Student: How does a nanobody hold on to a patch of greasy side chains with a charged aspartate right beside them? That is the problem posed by this site on the cyanophage baseplate Pam3 plug gp18 domain-containing protein, from Bacillota.

The target sequence is: MIDYISIEKNLIPYQFDIQLGGITFTSEINYNGEYDYFTIDLYKGEEVVLLGEKIVYGKPLFTTFLHLPIPPVLIVPLDLADEETRVTYENLNVKVFLYIIGDEPDAIQ

The starting nanobody is: QLQLVESGGGLVQAGGSMRLSCAASRNIILLTMGWHRQAPGKQRELVAKIIVVVYEYADSVKGRFTISRDNTKNTVYLQMNSLKVEDTAVYYCAARGFGGPDNYWGQGTQVTVSS

In silico complex, binder last:
């Protein structure tokens, strides 16, 4: 079994709390209807960690700035059936999920 | 640039076992890793692949072959048991980024199963 972040896309934009690697973060998810993509904001307590991270198929979230207090896990939008190539409104939380993969964001390099 | 180097091929008796290795030049945790093979005069075919936690095998090798990986060594393995003459082929390691259409390929390693 592999865990994923459940997204209620009919409620976007919204905020939710999530524990990642034993640490609680607050996230807000947004959707751009013109170009059919999602973004995610990340907070730790009252502090902004990152704003406006685009959710891109196959790209681990929050790994561009490893010096920031990002979650100690890899979060990757994927279709494990290997049939999709983009994250879209239609496929998010249907075929494409934000899977929580591994514990080592620095291992990507 | 991703480089893949296969090793472990050679000559083996039917019914025997062999393990192939594929060393990658960079981290493989976010790659689809697989093994393909090509027998003389035939098209290259998928043997096994790993997509994160999903393991897939060609029907002809199920129960006999096992794909595995060691992320700390950036290496993927193919354990081949109960080898048959029809398993004779050049075996290629393949890697693909998620969402990417193109595989990166190794140079291949010959596996020859004698009766």
């Amino acid at each position: 079994m592999i865990d994923y972040i459940s997204i209620e896309k009919n409620l976007i934009p919204y905020q939710f709390d999530i524990q990642l690697g034993g640490i609680t973060f607050t996230s807000e998810i947004n959707y751009n209807g013109e170009y059919d993509y999602f973004t995610i904001d990340l907070y730790k307590g009252e502090e902004v960690v990152l704003l406006g991270e685009k959710i891109v198929y196959g790209k681990p979230l929050f790994t561009t700035f490893l010096h920031l207090p990002i979650p100690p896990v890899l979060i990757v939008p994927l279709d494990l059936a290997d049939e999709e190539t983009r994250v879209t409104y239609e496929n998010l939380n249907v075929k494409v999920f934000l899977y929580i993969i591994g514990d080592e964001p620095d291992a990507i390099q | 640039q991703l480089q893949l180097v296969e090793s472990g091929g050679g000559l083996v008796q039917a019914g025997g076992s062999m393990r192939l290795s594929c060393a990658a030049s960079r981290n493989i945790i976010l790659l689809t890793m697989g093994w393909h093979r090509q027998a003389p005069g035939k098209q290259r075919e998928l043997v096994a692949k790993i997509i994160v936690v999903v393991y897939e095998y060609a029907d002809s090798v199920k129960g006999r072959f096992t794909i595995s990986r060691d992320n700390t060594k950036n290496t993927v393995y193919l354990q081949m048991n109960s080898l048959k003459v029809e398993d004779t082929a050049v075996y290629y390691c393949a890697a693909r980024g998620f969402g990417g259409p193109d595989n990166y390929w190794g140079q291949g390693t010959q596996v020859t199963v004698s009766s």

Tutor: It has to cover the nonpolar surface while giving the charge a partner. All the structures and binding effects here are computed predictions, not laboratory measurements. Numbering runs sequentially along each chain, without an antibody scheme.

At the start, binder L30 in the CDR1 loop rests against target P60 and I108, and binder N27 hydrogen-bonds to the backbone of target A107. In CDR2, binder V52, V53 and V54 together cover target I2, L80 and I101, while F98 in CDR3 meets target L78. Target D82 lies against binder I51 and forms salt bridges with binder K49 and R96.

Student: That design is the current lead, then. What does L31Y in CDR1 do?

Tutor: Computed binding goes down. The leucine has no stable contact with the target, and the tyrosine variant cannot be placed with confidence, so the contacts do not explain the drop.

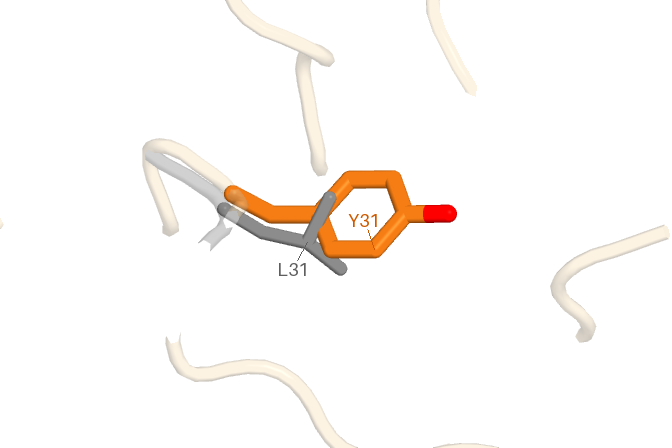
L31Y is overlaid on the earlier pose, with the old side chain gray and the new one orange; target residues, blue in close-ups, are too distant to appear. Dashes in these pictures mark polar contacts in a single prediction; the discussion ignores those that don't recur across predictions.

Student: What about N103D in CDR3?

Tutor: It also sends computed binding down. The asparagine makes no lasting target contact, and the variant's pose is uncertain. An added negative charge might be unwelcome near an acidic target, but that is only a guess.

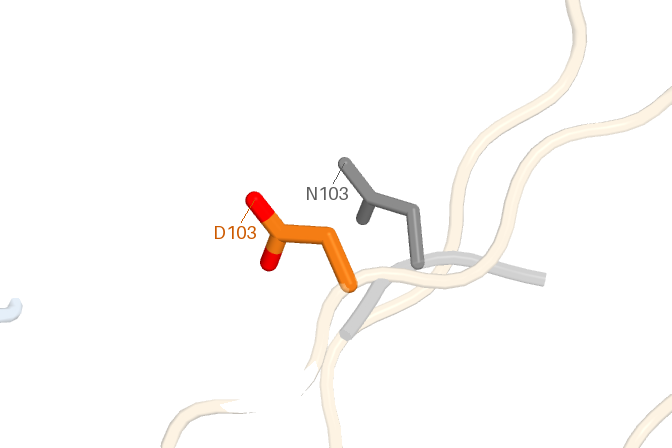
N103D is shown with no target residue near enough to draw.

Student: And F98I, in the same loop?

Tutor: Computed binding goes down. The phenylalanine lies against target L78, whereas the isoleucine variant has no reliable pose. Both residues are hydrophobic, so the reach or flat face of the ring probably matters.

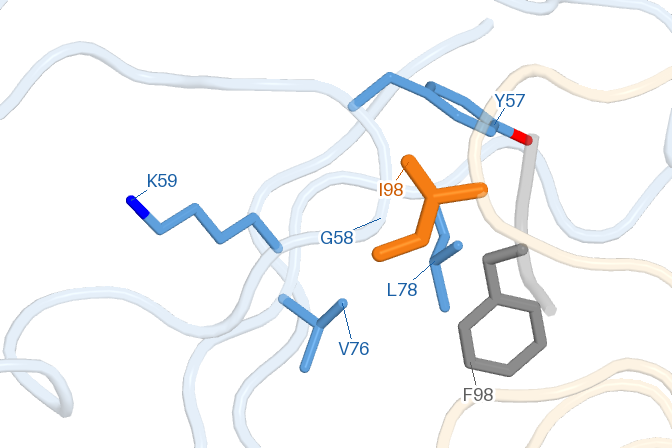
F98I is shown with target Y57, G58, K59, V76 and L78.

Student: How does I29F in CDR1 fare?

Tutor: Down goes computed binding. The isoleucine only grazes target L74. A larger residue could in principle close that gap, but the prediction finds no convincing arrangement with phenylalanine, whose rigid ring may be a poor fit.

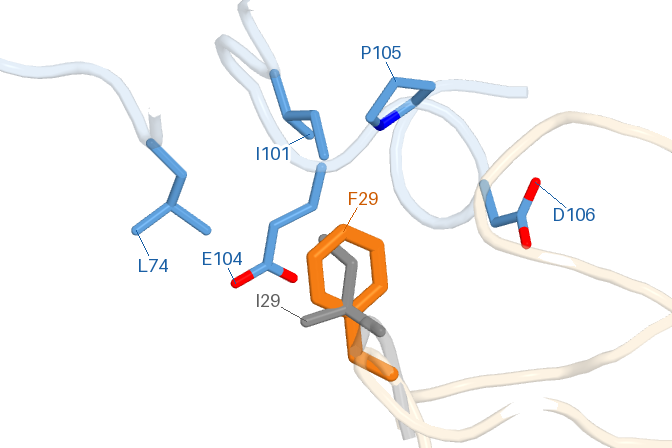
I29F appears with target L74, I101, E104, P105 and D106.

Student: What happens with V54T in CDR2?

Tutor: Computed binding goes down, and the starting design remains the current lead. Valine touches target L80, while the threonine variant's placement is unclear. Threonine has nearly the same shape but trades a methyl for a hydroxyl, which a leucine side chain presumably cannot compensate for losing its water.

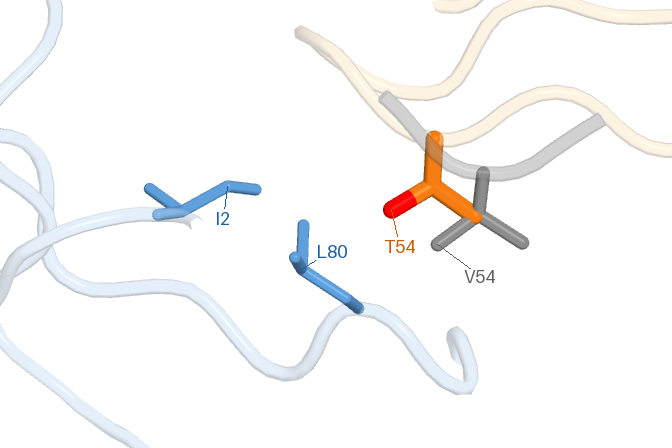
V54T is drawn beside target I2 and L80.

Student: And E56T, further along CDR2?

Tutor: Computed binding goes up, and this becomes the current lead. Neither side chain keeps a contact with the target, but binder F98 now also reaches target V76. Removing a negative charge may ease the approach to an acidic surface, or threonine may steady the local backbone.

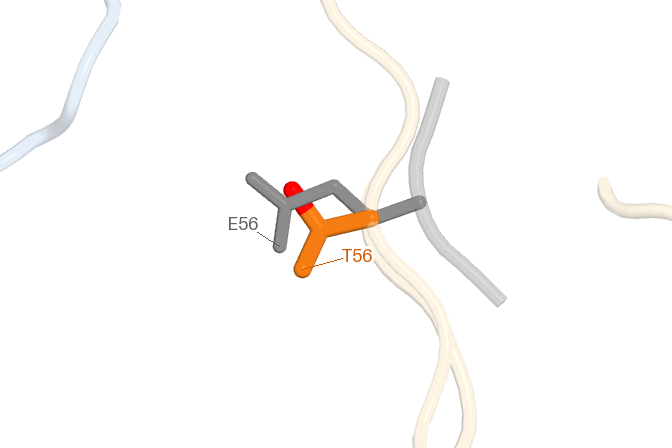
E56T is shown without target residues, none being close enough.

Student: With E56T in place, what does I51T in CDR2 do?

Tutor: It takes computed binding down sharply. In the current lead, the isoleucine sits against target L80 and D82, and with threonine no dependable pose emerges. A smaller, more polar side chain probably covers that leucine less well.

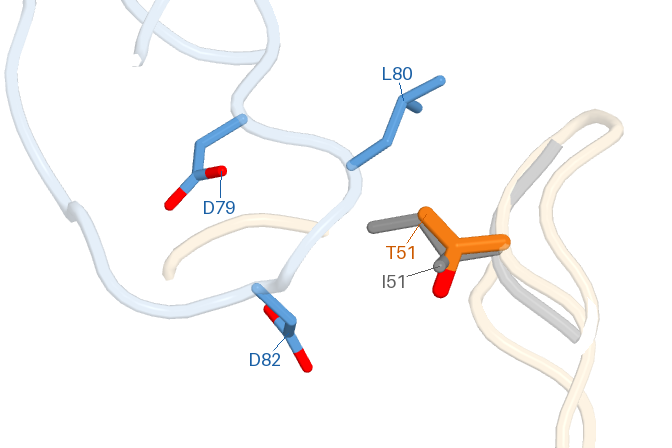
I51T appears with target D79, L80 and D82.

Student: What about its neighbor, with V52Y?

Tutor: Computed binding goes far down. The valine nestles against target L80 and I101, and the tyrosine variant has no trustworthy placement. I infer that the space suits a compact aliphatic group and cannot take a long aromatic one.

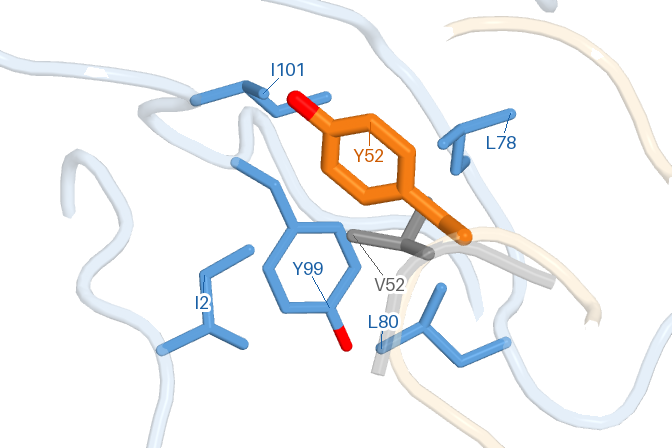
V52Y is overlaid on the earlier pose, with target I2, L78, L80, Y99 and I101.

Student: Back in CDR1, how does L30F do?

Tutor: Computed binding goes down by a wide margin. The leucine contacts target P60 and L74 in the current lead, but the complex is uncertain with phenylalanine. The side chain stays nonpolar, so size or shape is the likelier problem.

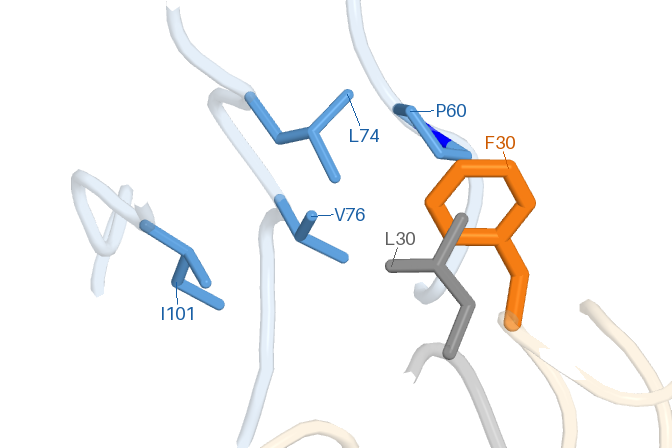
L30F is shown with target P60, L74, V76 and I101.

Student: What comes of G97E in CDR3?

Tutor: This change moves computed binding up, making E56T+G97E the current lead. Neither glycine nor glutamate holds a target contact, so the interface offers no direct explanation. Replacing glycine may restrain the loop between binder R96 and F98. The result also argues against a simple rule that negative charge hurts.

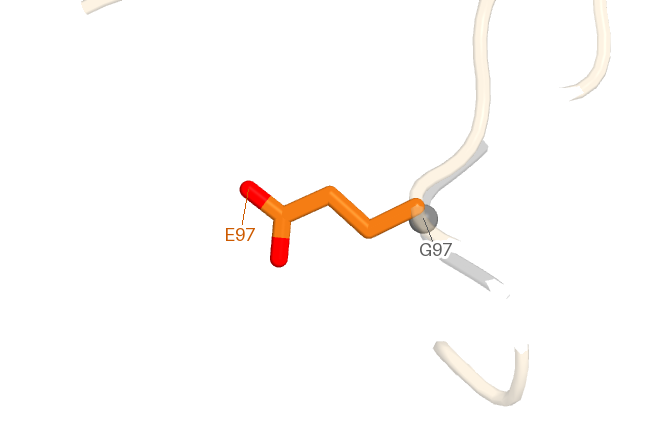
G97E is shown with no target residue within drawing range.

Student: What does L31Y do on this background?

Tutor: Here computed binding goes up, and the current lead becomes E56T+G97E+L31Y. Position 31 has no persistent target contact with either residue, but binder I29 now settles against target L74. The same change is unfavorable in the starting design, so its effect seems to depend on E56T, G97E or both, perhaps through loop shape.

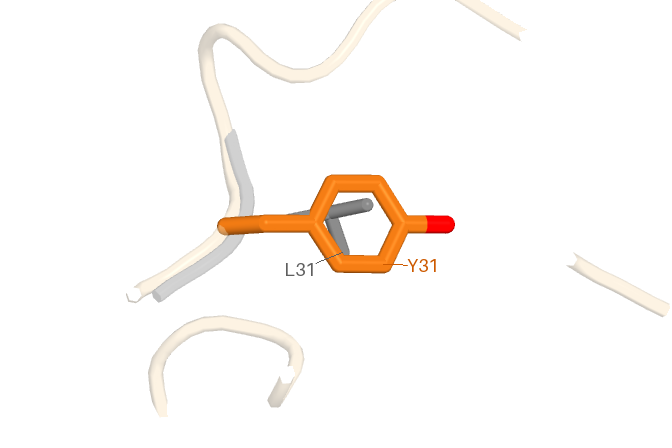
L31Y is shown with no target residue close enough to include.

Student: And I29F on this background?

Tutor: Computed binding goes down steeply. The isoleucine now has a definite contact with target L74 to lose, and the phenylalanine variant again lacks a credible pose. Both trials suggest that the branched side chain fits better than the ring.

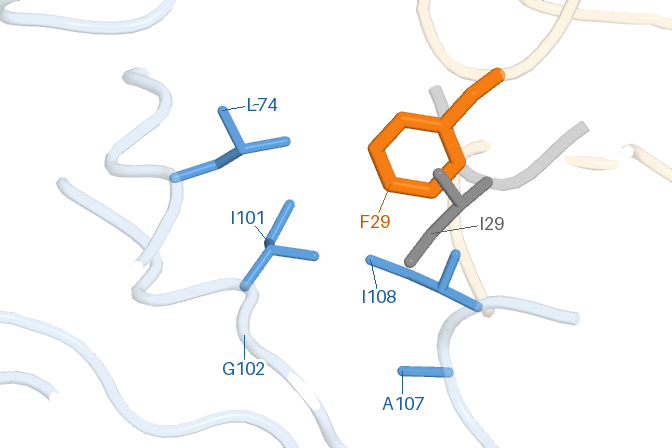
I29F is drawn with target L74, I101, G102, A107 and I108.

Student: How about V54I in CDR2?

Tutor: Computed binding goes a long way down. Valine rests on target L80, and just one extra carbon leaves the pose unresolved. Taken with V54T, this suggests that the position needs both valine's size and its nonpolar character.

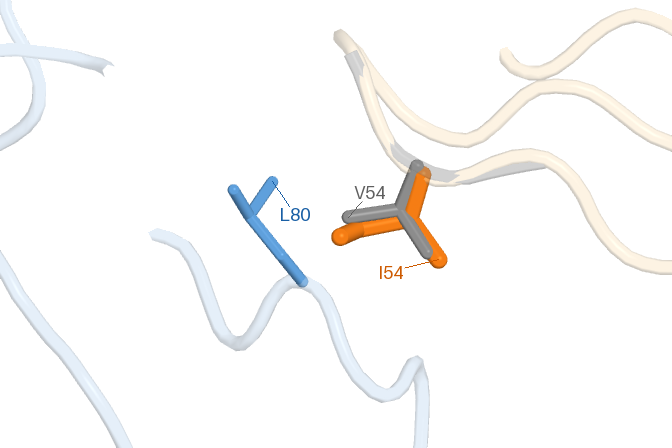
V54I is overlaid on the earlier pose beside target L80.

Student: What does F98W do in CDR3?

Tutor: It drives computed binding far down. Phenylalanine now spans target G58, V76 and L78, while the tryptophan variant cannot be positioned reliably. Since isoleucine also loses, the surface seems to suit a single ring, with too little room for a double one.

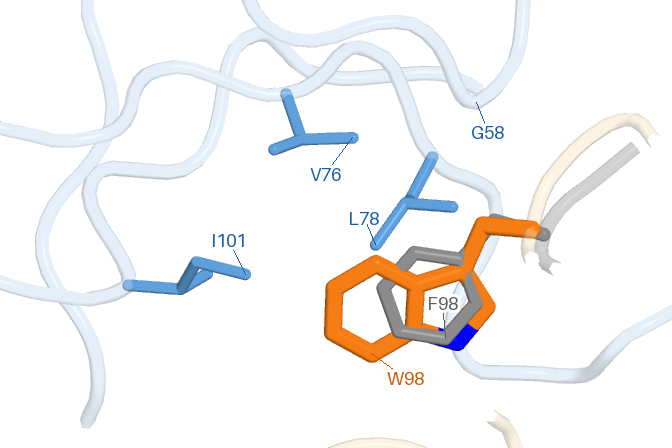
F98W is overlaid on the earlier pose, with target G58, V76, L78 and I101.

Student: And Y55P in CDR2?

Tutor: Computed binding goes up, so Y55P joins the current lead. Neither tyrosine nor proline consistently touches the target. However, binder K49 now presses against its salt-bridge partner, target D82, and binder V52 gains a contact with target I2. Proline restricts the backbone, and may hold CDR2 in a shape that presents those residues better.

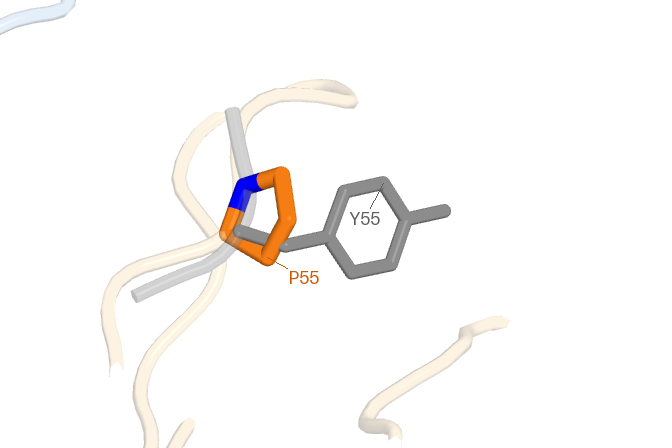
Y55P is shown with no target residue near enough to appear.

Student: What about I51F in that loop?

Tutor: Computed binding goes down heavily, and the current lead stands. Isoleucine fits against target L80 and D82, whereas phenylalanine yields no clear pose. The ring may crowd that spot and the nearby salt bridges. With threonine also losing, a medium-sized aliphatic residue looks best suited.

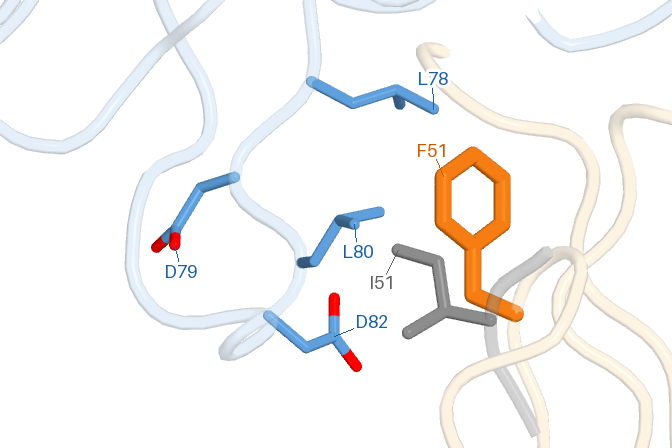
I51F is overlaid on the earlier pose, with target L78, D79, L80 and D82.

Student: Which design ranks highest overall?

Tutor: It is L31Y+Y55P+E56T+G97E, with computed binding far above that of the start and a confidently predicted interface.

Its sequence is: QLQLVESGGGLVQAGGSMRLSCAASRNIILYTMGWHRQAPGKQRELVAKIIVVVPTYADSVKGRFTISRDNTKNTVYLQMNSLKVEDTAVYYCAAREFGGPDNYWGQGTQVTVSS

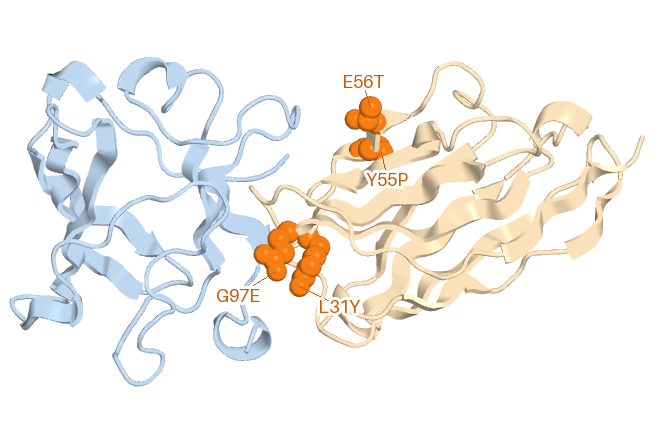
The final complex shows the target in pale blue and the binder in pale orange, with orange spheres for the side chains of L31Y+Y55P+E56T+G97E.

Student: So what does this target want from a binder?

Tutor: The predictions favor closely fitted hydrophobic side chains, with positive partners for the aspartate. In CDR1, binder I29 covers target L74 and I101, and binder L30 covers target P60 and I108. In CDR2, binder I51, V52 and V54 gather around target L80, while binder V52 and V53 meet target I2. Binder F98 lays its ring across target G58, V76 and L78. Binder K49 and R96 pair with target D82, although no trial tests those two or binder V53.

The favored pattern on the binder is isoleucine at 29 and 51, leucine at 30, valine at 52 and 54, and phenylalanine at 98. The predicted gains come from nearby positions without steady target contacts: threonine at 56, glutamate at 97, proline at 55 and, on a suitable background, tyrosine at 31. The predictions argue against aromatic rings at 29, 30, 51 and 52, threonine at 51 or 54, extra bulk at 54 or 98, isoleucine at 98, and aspartate at 103.